# Editing a minibinder against a Kribbella sigma-70 region 4 domain protein

Target sequence: MSYDRALVEHLLPTLWDPGAVYGVPVPTAPPADMPKGSTNKKEGNVLFAHLADIRAGWFETDLTDNERRALLLRFGLDWTESEIATNQGTSQSRISVRLYTGVGKIVAQLNGGEFVEDAA

Starting binder: MKDFDISKLEEIKRKLREVAKKYYKVKKKYEESEKRGDKEAEYYEKQMEILQEIFDQLLDEFIRLVEEFWKNQ

Predicted starting complex, target first:
Amino acid sequence: MSYDRALVEHLLPTLWDPGAVYGVPVPTAPPADMPKGSTNKKEGNVLFAHLADIRAGWFETDLTDNERRALLLRFGLDWTESEIATNQGTSQSRISVRLYTGVGKIVAQLNGGEFVEDAA
Amino acid sequence: MKDFDISKLEEIKRKLREVAKKYYKVKKKYEESEKRGDKEAEYYEKQMEILQEIFDQLLDEFIRLVEEFWKNQ
């Protein structure tokens, strides 16, 4: 698969905002984020495949409690790393490492278990 | 229809932010009290522990509710 950090970081917020995703329980005709083409997909419905994958990645990846909480705060609640650091009683640089490790674990899980180093 | 579940998720998000704000305020008071050597530092430390526990419980509940939402899709 071709998951990288940027894609995982883009998808993570959808885990904690079901109301903004196509699966909104309010029955509206088209979803705001409707993929191109029909709903029964070929390759063109990549967004729905990514949403299913990020959900599986989150639940199947062996994240520590601190990593899980930091990821939720950063991507689910849109907290800054400094805010998370204050909350978790640590430095911003340790939170940056914690988030990097957590995202990397999810990327590896989604790519079949291979941890992918930052390509920079 | 699970409108109540969505409303509950938003409520927990709001509470998480509120508890974090209280924690930060108490943490600043703790740091000031510790510099002065006041006995109040012990009180603020206990408040920080309580707020952290509330925050952790809210986080775990939020995760559980999101899992339930997806389970019922």
């Amino acid at each position: 698969m071709s998951y990288d950090r940027a894609l995982v970081e883009h998808l993570l917020p959808t885990l904690w905002d079901p109301g903004a995703v196509y699966g909104v329980p309010v029955p509206t005709a088209p979803p705001a984020d409707m993929p191109k083409g029909s709903t029964n997909k070929k390759e063109g419905n990549v967004l729905f495949a990514h949403l299913a994958d990020i959900r599986a990645g989150w639940f199947e990846t062996d994240l520590t409690d601190n990593e899980r909480r930091a990821l939720l705060l950063r991507f689910g609640l849109d907290w800054t790393e400094s805010e998370i650091a204050t909350n978790q009683g640590t430095s911003q640089s340790r939170i940056s490492v914690r988030l990097y490790t957590g995202v990397g674990k999810i990327v590896a899980q989604l790519n079949g278990g291979e941890f992918v180093e930052d390509a920079a | 229809m699970k409108d109540f579940d969505i409303s509950k998720l938003e409520e927990i998000k709001r509470k998480l932010r509120e508890v974090a704000k209280k924690y930060y305020k108490v943490k600043k008071k703790y740091e000031e009290s510790e510099k002065r050597g006041d006995k109040e530092a012990e009180y603020y430390e206990k408040q920080m522990e309580i707020l952290q526990e509330i925050f952790d419980q809210l986080l775990d509940e939020f995760i559980r509710l999101v899992e339930e939402f997806w389970k019922n899709q």

The target is an RNA polymerase sigma-70 region 4 domain-containing protein from Kribbella, and the sequence may cover just one of its domains. The site is largely helical. It includes nonpolar and aromatic residues (L15, W16, P18, Y22, F59, L72, L73, L77), charged ones (R55, D65, R68, R69, E83) and the polar T86 and N87. Loops supply D17, V24, P25, V26 and W79.

The binder has 73 residues in two helices, and the model cannot confidently place its starting version on the target. All structures and binding effects here are predictions from modelled interfaces, not measurements. Each variant is made from the best design so far and compared with it. Edits always refer to the binder.

## 1. K13M/Q52S

K13M/Q52S is a poorer predicted binder than the starting design. It removes a positive charge from helix 1 and shortens a polar side chain in helix 2. Neither design has a reliable pose, so contacts cannot explain the decline, and both edits are dropped.

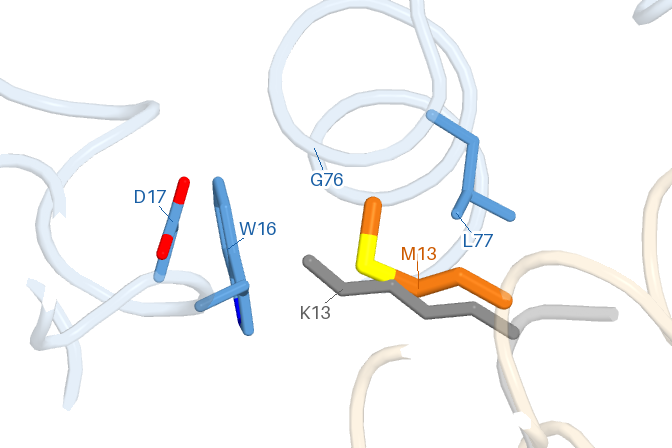
K13M near target W16, D17 and L77, with the old side chain in gray, the new one in orange and target residues in blue. Each close-up shows one of several predicted models, with close polar atoms joined by dashes; the description keeps to bonds found in a majority of the models.

## 2. K13L/Q73E

K13L/Q73E is also less likely to bind, by the model. Leucine replaces the same lysine, the terminal loop gains an acidic side chain, and the placement stays uncertain. Both variants lacking K13 fall behind, which hints that the lysine is useful, but each carries a second edit.

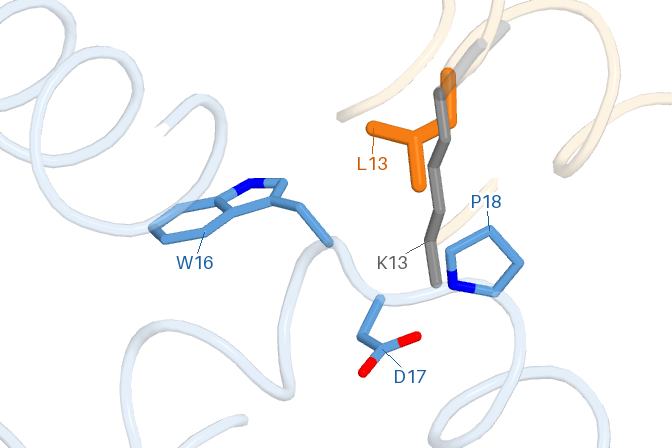
K13L near target W16, D17 and P18, with the old binder laid onto the new pose.

## 3. E10Y

E10Y is predicted to be tolerated, leaving the outlook about the same. Exchanging an acid for an aromatic ring in helix 1 does not settle the binder on the target, and E10 stays.

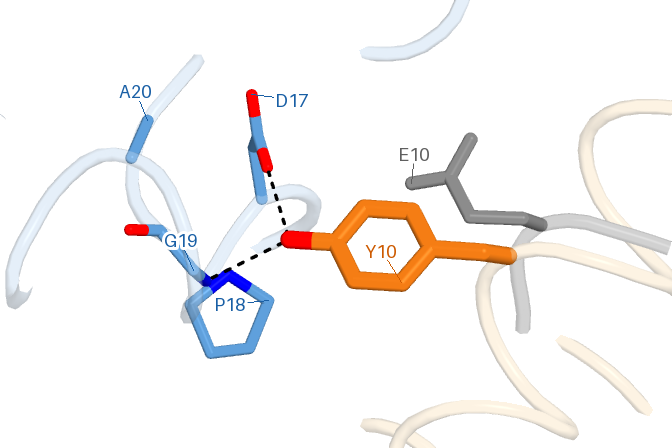
E10Y with target D17, P18, G19 and A20.

## 4. F55Y/Q73M

The pair F55Y/Q73M is computed to be unfavorable. It adds a hydroxyl to a ring in helix 2 and makes the terminal residue nonpolar. With no dependable pose to inspect, the cause is unclear, and neither edit is kept.

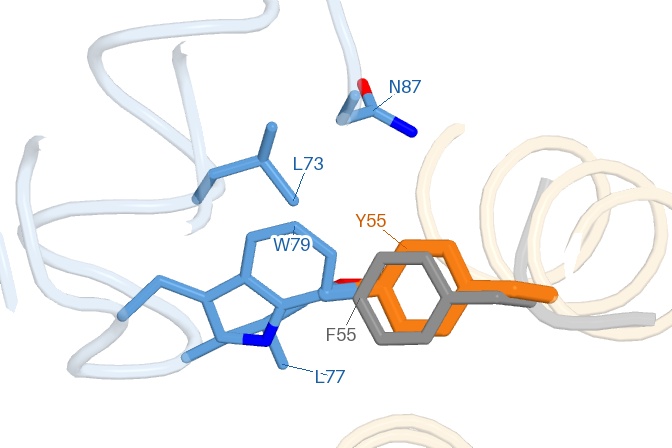
F55Y near target L73, L77, W79 and N87, with the old binder laid onto the new pose.

## 5. W70H

W70H gives a poorer predicted binder. Histidine offers less nonpolar surface than tryptophan near the end of helix 2, which may matter, although the binding geometry is still unresolved. W70 is retained.

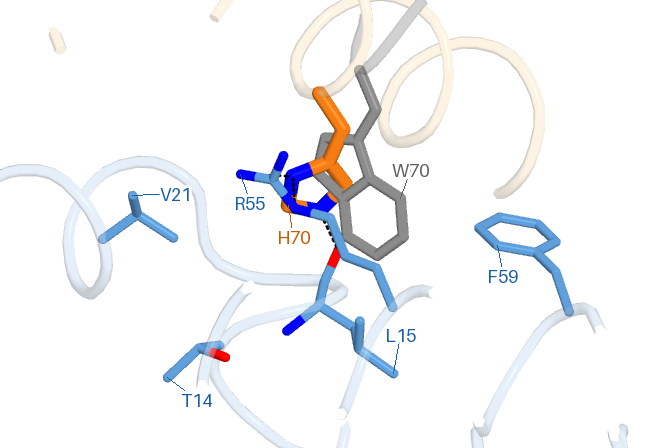
W70H with target L15, V21, R55 and F59.

## 6. I63R

I63R is predicted to be advantageous and becomes the best design so far. The binder now has a confident pose, in which R63 of helix 2 lies against target W16 and R68. Arginine's long side chain and flat charged tip can both rest on an aromatic ring, which may help seat the helix. The gain comes despite the nearby like charge of R68.

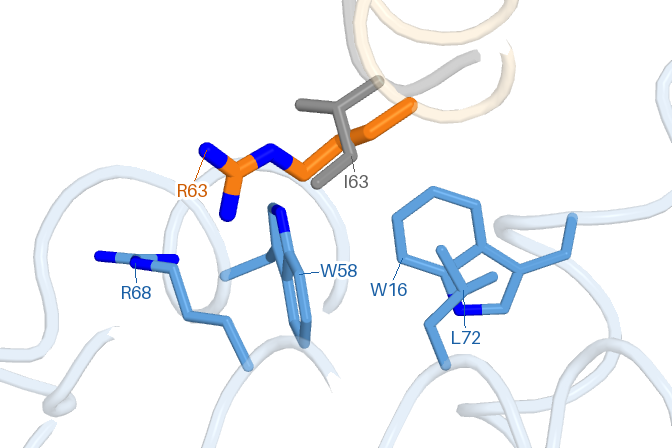
I63R with target W16, R68 and L72.

## 7. F62E

F62E is predicted to be severely damaging. In the I63R design, F62 of helix 2 nestles against target W16, L72 and L77, and with glutamate there the model can no longer place the binder reliably. A charged group is probably costly to bury in this hydrophobic patch. F62 stays.

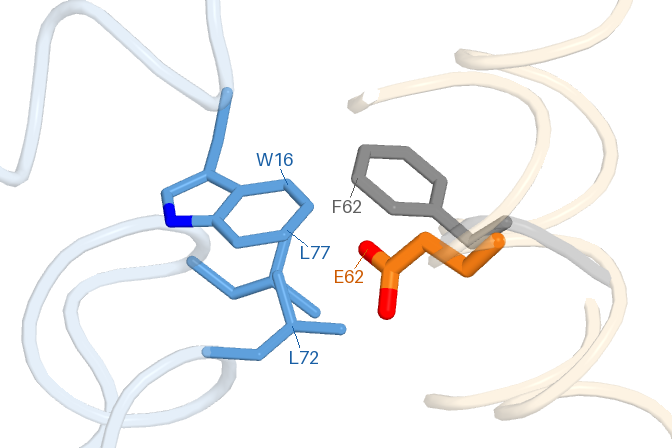
F62E near target W16, L72 and L77, with the variant laid onto the earlier design's pose.

## 8. L59S

With L59S, the binder is far less likely to bind, by the model, and the edit is discarded. L59, one helical turn from F62, contacts target R69, L72 and L73, whereas the serine variant has no well-defined pose. Serine is likely too small and polar to cover the two leucines, and it also favors a helix less.

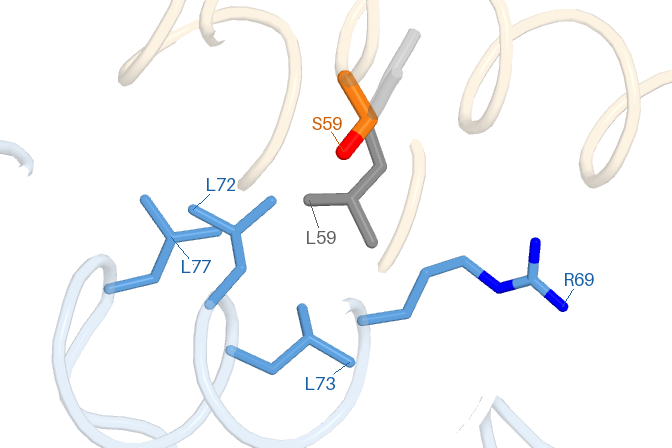
L59S with target R69, L72 and L73.

## 9. R63M/V66S

R63M/V66S is computed to be unfavorable and is not kept. Both original residues touch target W16, and R63 also reaches R68. Replacing them makes the pose uncertain again. Weaker packing around W16 is a plausible cause, but the two edits cannot be separated.

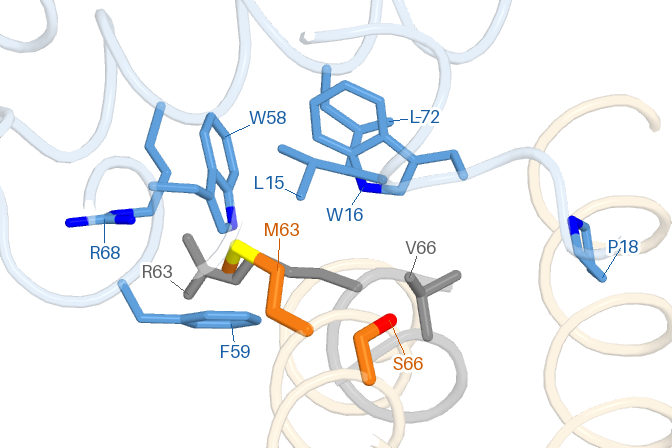
R63M/V66S with target W16, P18, R68 and L72.

## 10. A20K

A20K is a far better predicted binder and joins I63R in the best design so far. In helix 1, A20 touches only target W79. Lysine keeps that contact and extends to E83, forming a salt bridge. It seems well matched to this spot, with a hydrocarbon stem for the ring and a positive tip for the acid.

The wider interface also adjusts. Binder I6, R63 and W70 gain contacts with target G19, L72 and P18, respectively, while binder K13, F55 and L59 lose theirs with L77, N87 and R69.

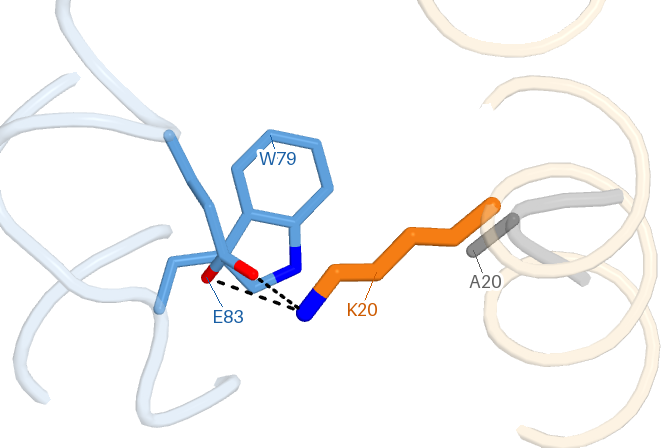
A20K with target W79 and E83, with the old binder laid onto the new pose.

## 11. K20R/E67D

K20R/E67D is predicted to be strongly damaging, although both edits preserve charge. R20 keeps the salt bridge to target E83 and the contact with W79, but no longer packs against E83. In helix 2, the shorter D67 still touches target F59 but loses the hydrogen bond that E67 makes to W58.

Binder R63, F69 and K71 also part from target W16, Y22 and F59, respectively. Side-chain length and shape evidently matter at one or both edited positions, and K20 and E67 are retained.

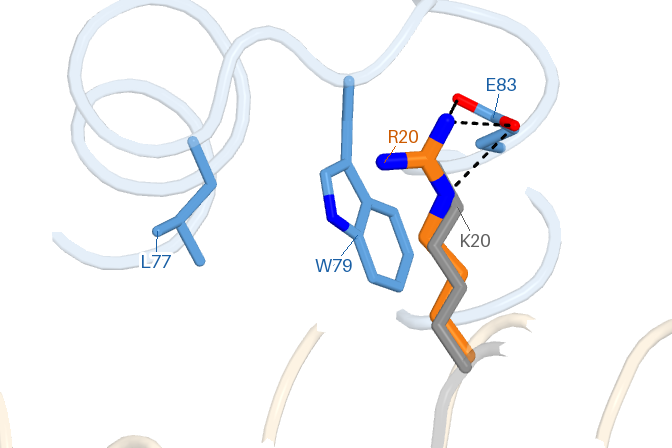
K20R with target L77, W79 and E83.

## 12. S7Y/Y24F

The S7Y/Y24F variant is more likely to bind, by the model, and both helix 1 edits are carried forward. S7 has no lasting contact with the target, whereas Y7 rests on target V24 and hydrogen-bonds to the backbone of P25. Neighboring binder I6 now reaches V24 too. Binder Y24 only grazes target E83 and T86, while F24 packs against both and against W79, perhaps fitting more closely without the hydroxyl. Either edit could account for the gain.

Binder Q52 loses a hydrogen bond to the backbone of target N87, and R63 leaves W16 and R68 and sits near the like-charged R69. The original contacts of R63 therefore appear dispensable in this design.

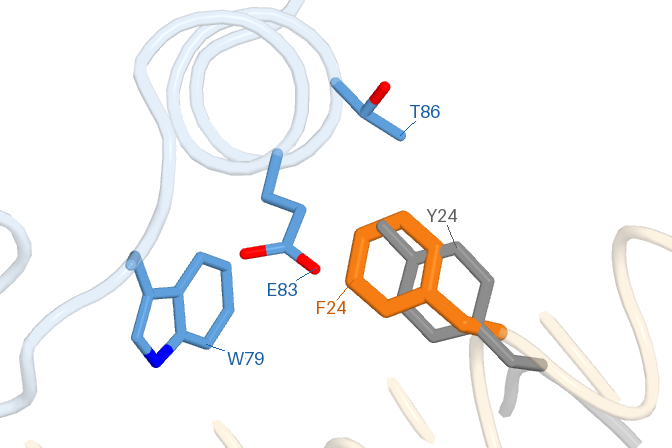
Y24F with target W79, E83 and T86.

## 13. Y23L

Y23L is computed to be unfavorable, so the tyrosine stays. Y23 in helix 1 lies against target T86, but leucine only brushes N87, suggesting that it lacks the ring's reach. Binder F62 and R63 regain contacts with target L77 and W16, and R63 is again near the like charge of R68. Meanwhile, binder I6 pulls away from target P18, Y22 and V24, which may add to the cost.

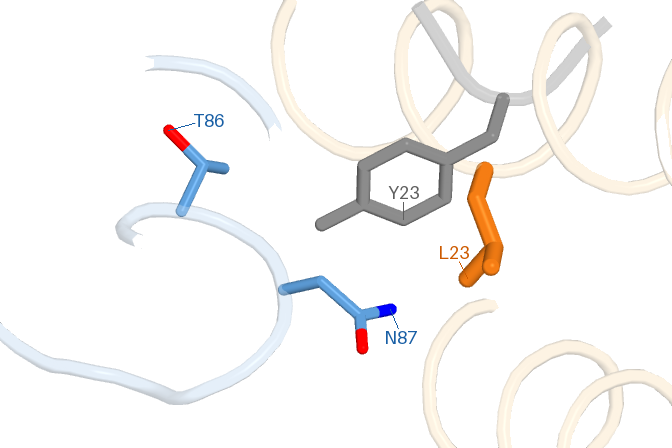
Y23L with target T86 and N87.

## 14. Q73H

Predicted binding is essentially unchanged by Q73H, which is not adopted. The terminal glutamine skims target Y22 and R55, and histidine skims only Y22, as befits a peripheral position. Binder Y7 loses its hydrogen bond to the backbone of target P25 without evident penalty.

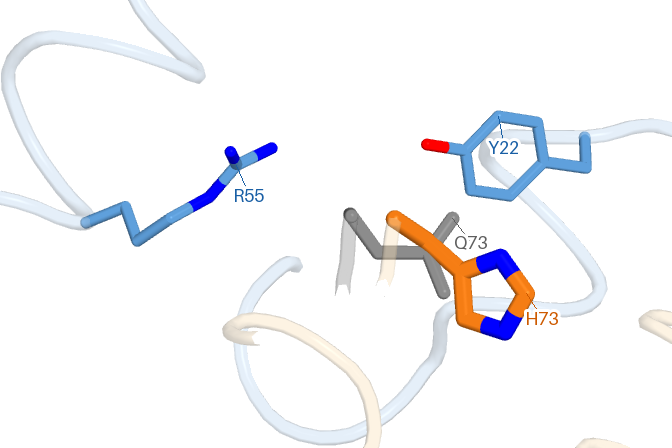
Q73H with target Y22 and R55.

## 15. F62W

F62W makes a much poorer predicted binder. Tryptophan keeps the contacts of F62 with target W16 and L72 and adds G76 and L77. Binder R63 also returns to the like-charged R68, and W70 gains target V21. However, binder I6 loses target P18, G19 and V24. The larger ring may shift the whole binder, improving local coverage at the expense of helix 1. F62 is kept.

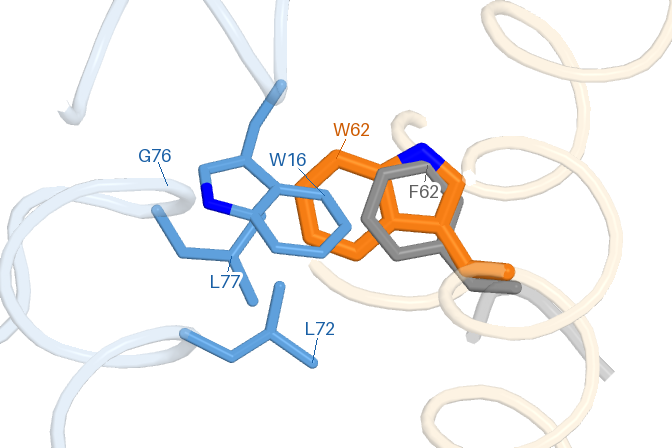
F62W with target W16, L72, G76 and L77.

## 16. D56N/F62Y

D56N/F62Y is predicted to be damaging, and both helix 2 edits are dropped. Neutralizing D56 trades its salt bridge with target R69 for a hydrogen bond to N87, which binder Q52 and F55 now also contact. Y62 still packs against target L72, but it hydrogen-bonds to the backbone of W16 in place of packing against that residue.

In helix 1, I6 loses target P18 and V24, and Y7 loses V24. The new polar contacts seem not to repay these losses, though neither edit is tested alone.

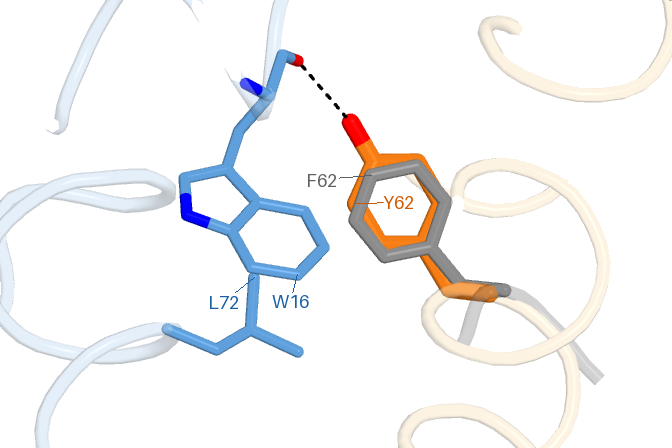
F62Y with target W16 and L72.

## 17. K27E

K27E is less likely to bind, by the model, and is set aside. K27 in helix 1 lies against target T86, which glutamate hardly reaches. The charge reversal may also be unwelcome, since the acidic E83 is one turn along that target helix. Binder Q52 gains a hydrogen bond to target N87, but Y7 loses V24 and P25, and D60 loses its salt bridge with R69.

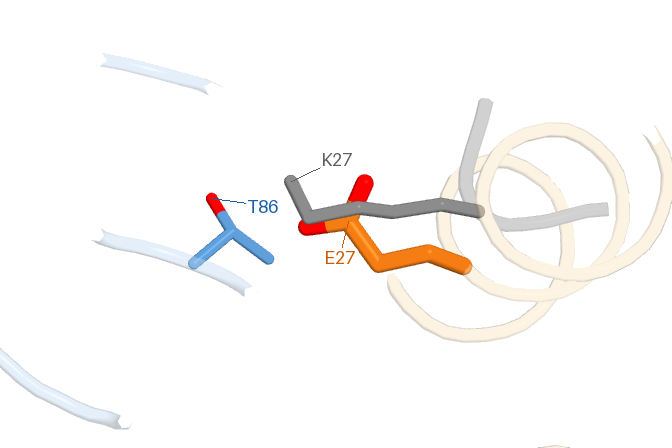
K27E with target T86.

## The final design and what the target favors

The best design overall is variant 12, which carries S7Y/A20K/Y24F/I63R. It has a confident modelled interface and is a far better predicted binder than the starting design.

Final binder: MKDFDIYKLEEIKRKLREVKKKYFKVKKKYEESEKRGDKEAEYYEKQMEILQEIFDQLLDEFRRLVEEFWKNQ

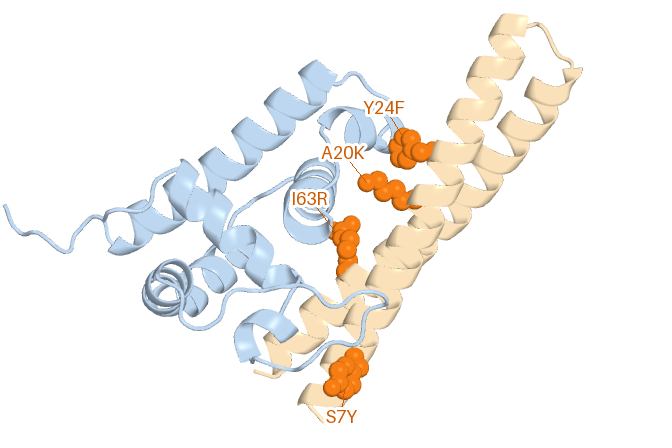
The final complex, with the target in pale blue, the binder in pale orange and side chains that differ from the start as orange spheres.

The predictions favor a closely fitted hydrophobic face on helix 2. Binder L59 covers target L72 and L73, F62 covers W16 and L72, and F55 meets L73 and W79. Further along, V66 touches W16, while F69 and W70 lie against P18 and Y22, with W70 also reaching L15, R55 and F59. Phenylalanine is the best residue tried at position 62.

Complementary charges border this face. Lysine at binder position 20 spans target W79 and E83 and gives the largest single predicted gain. Arginine is favored over isoleucine at position 63, where it ends up pairing with target D65 and touching L72. Binder D56 and D60 pair with target R69, and K13 with D17, although none of these three is edited alone.

On helix 1, the model favors long or aromatic side chains at positions 23, 24 and 27 around target T86, along with I6 and Y7 against the stretch from P18 to P25. Loss of this packing by I6 or Y7 recurs among the poorer predicted binders.

The predictions argue against a small polar residue at binder position 59, an acid or a bulkier ring at 62, smaller side chains at 23 or 70, and an acid at 27. They also caution against assuming that a charge-preserving swap is harmless, or that extra contacts at one position improve the interface as a whole.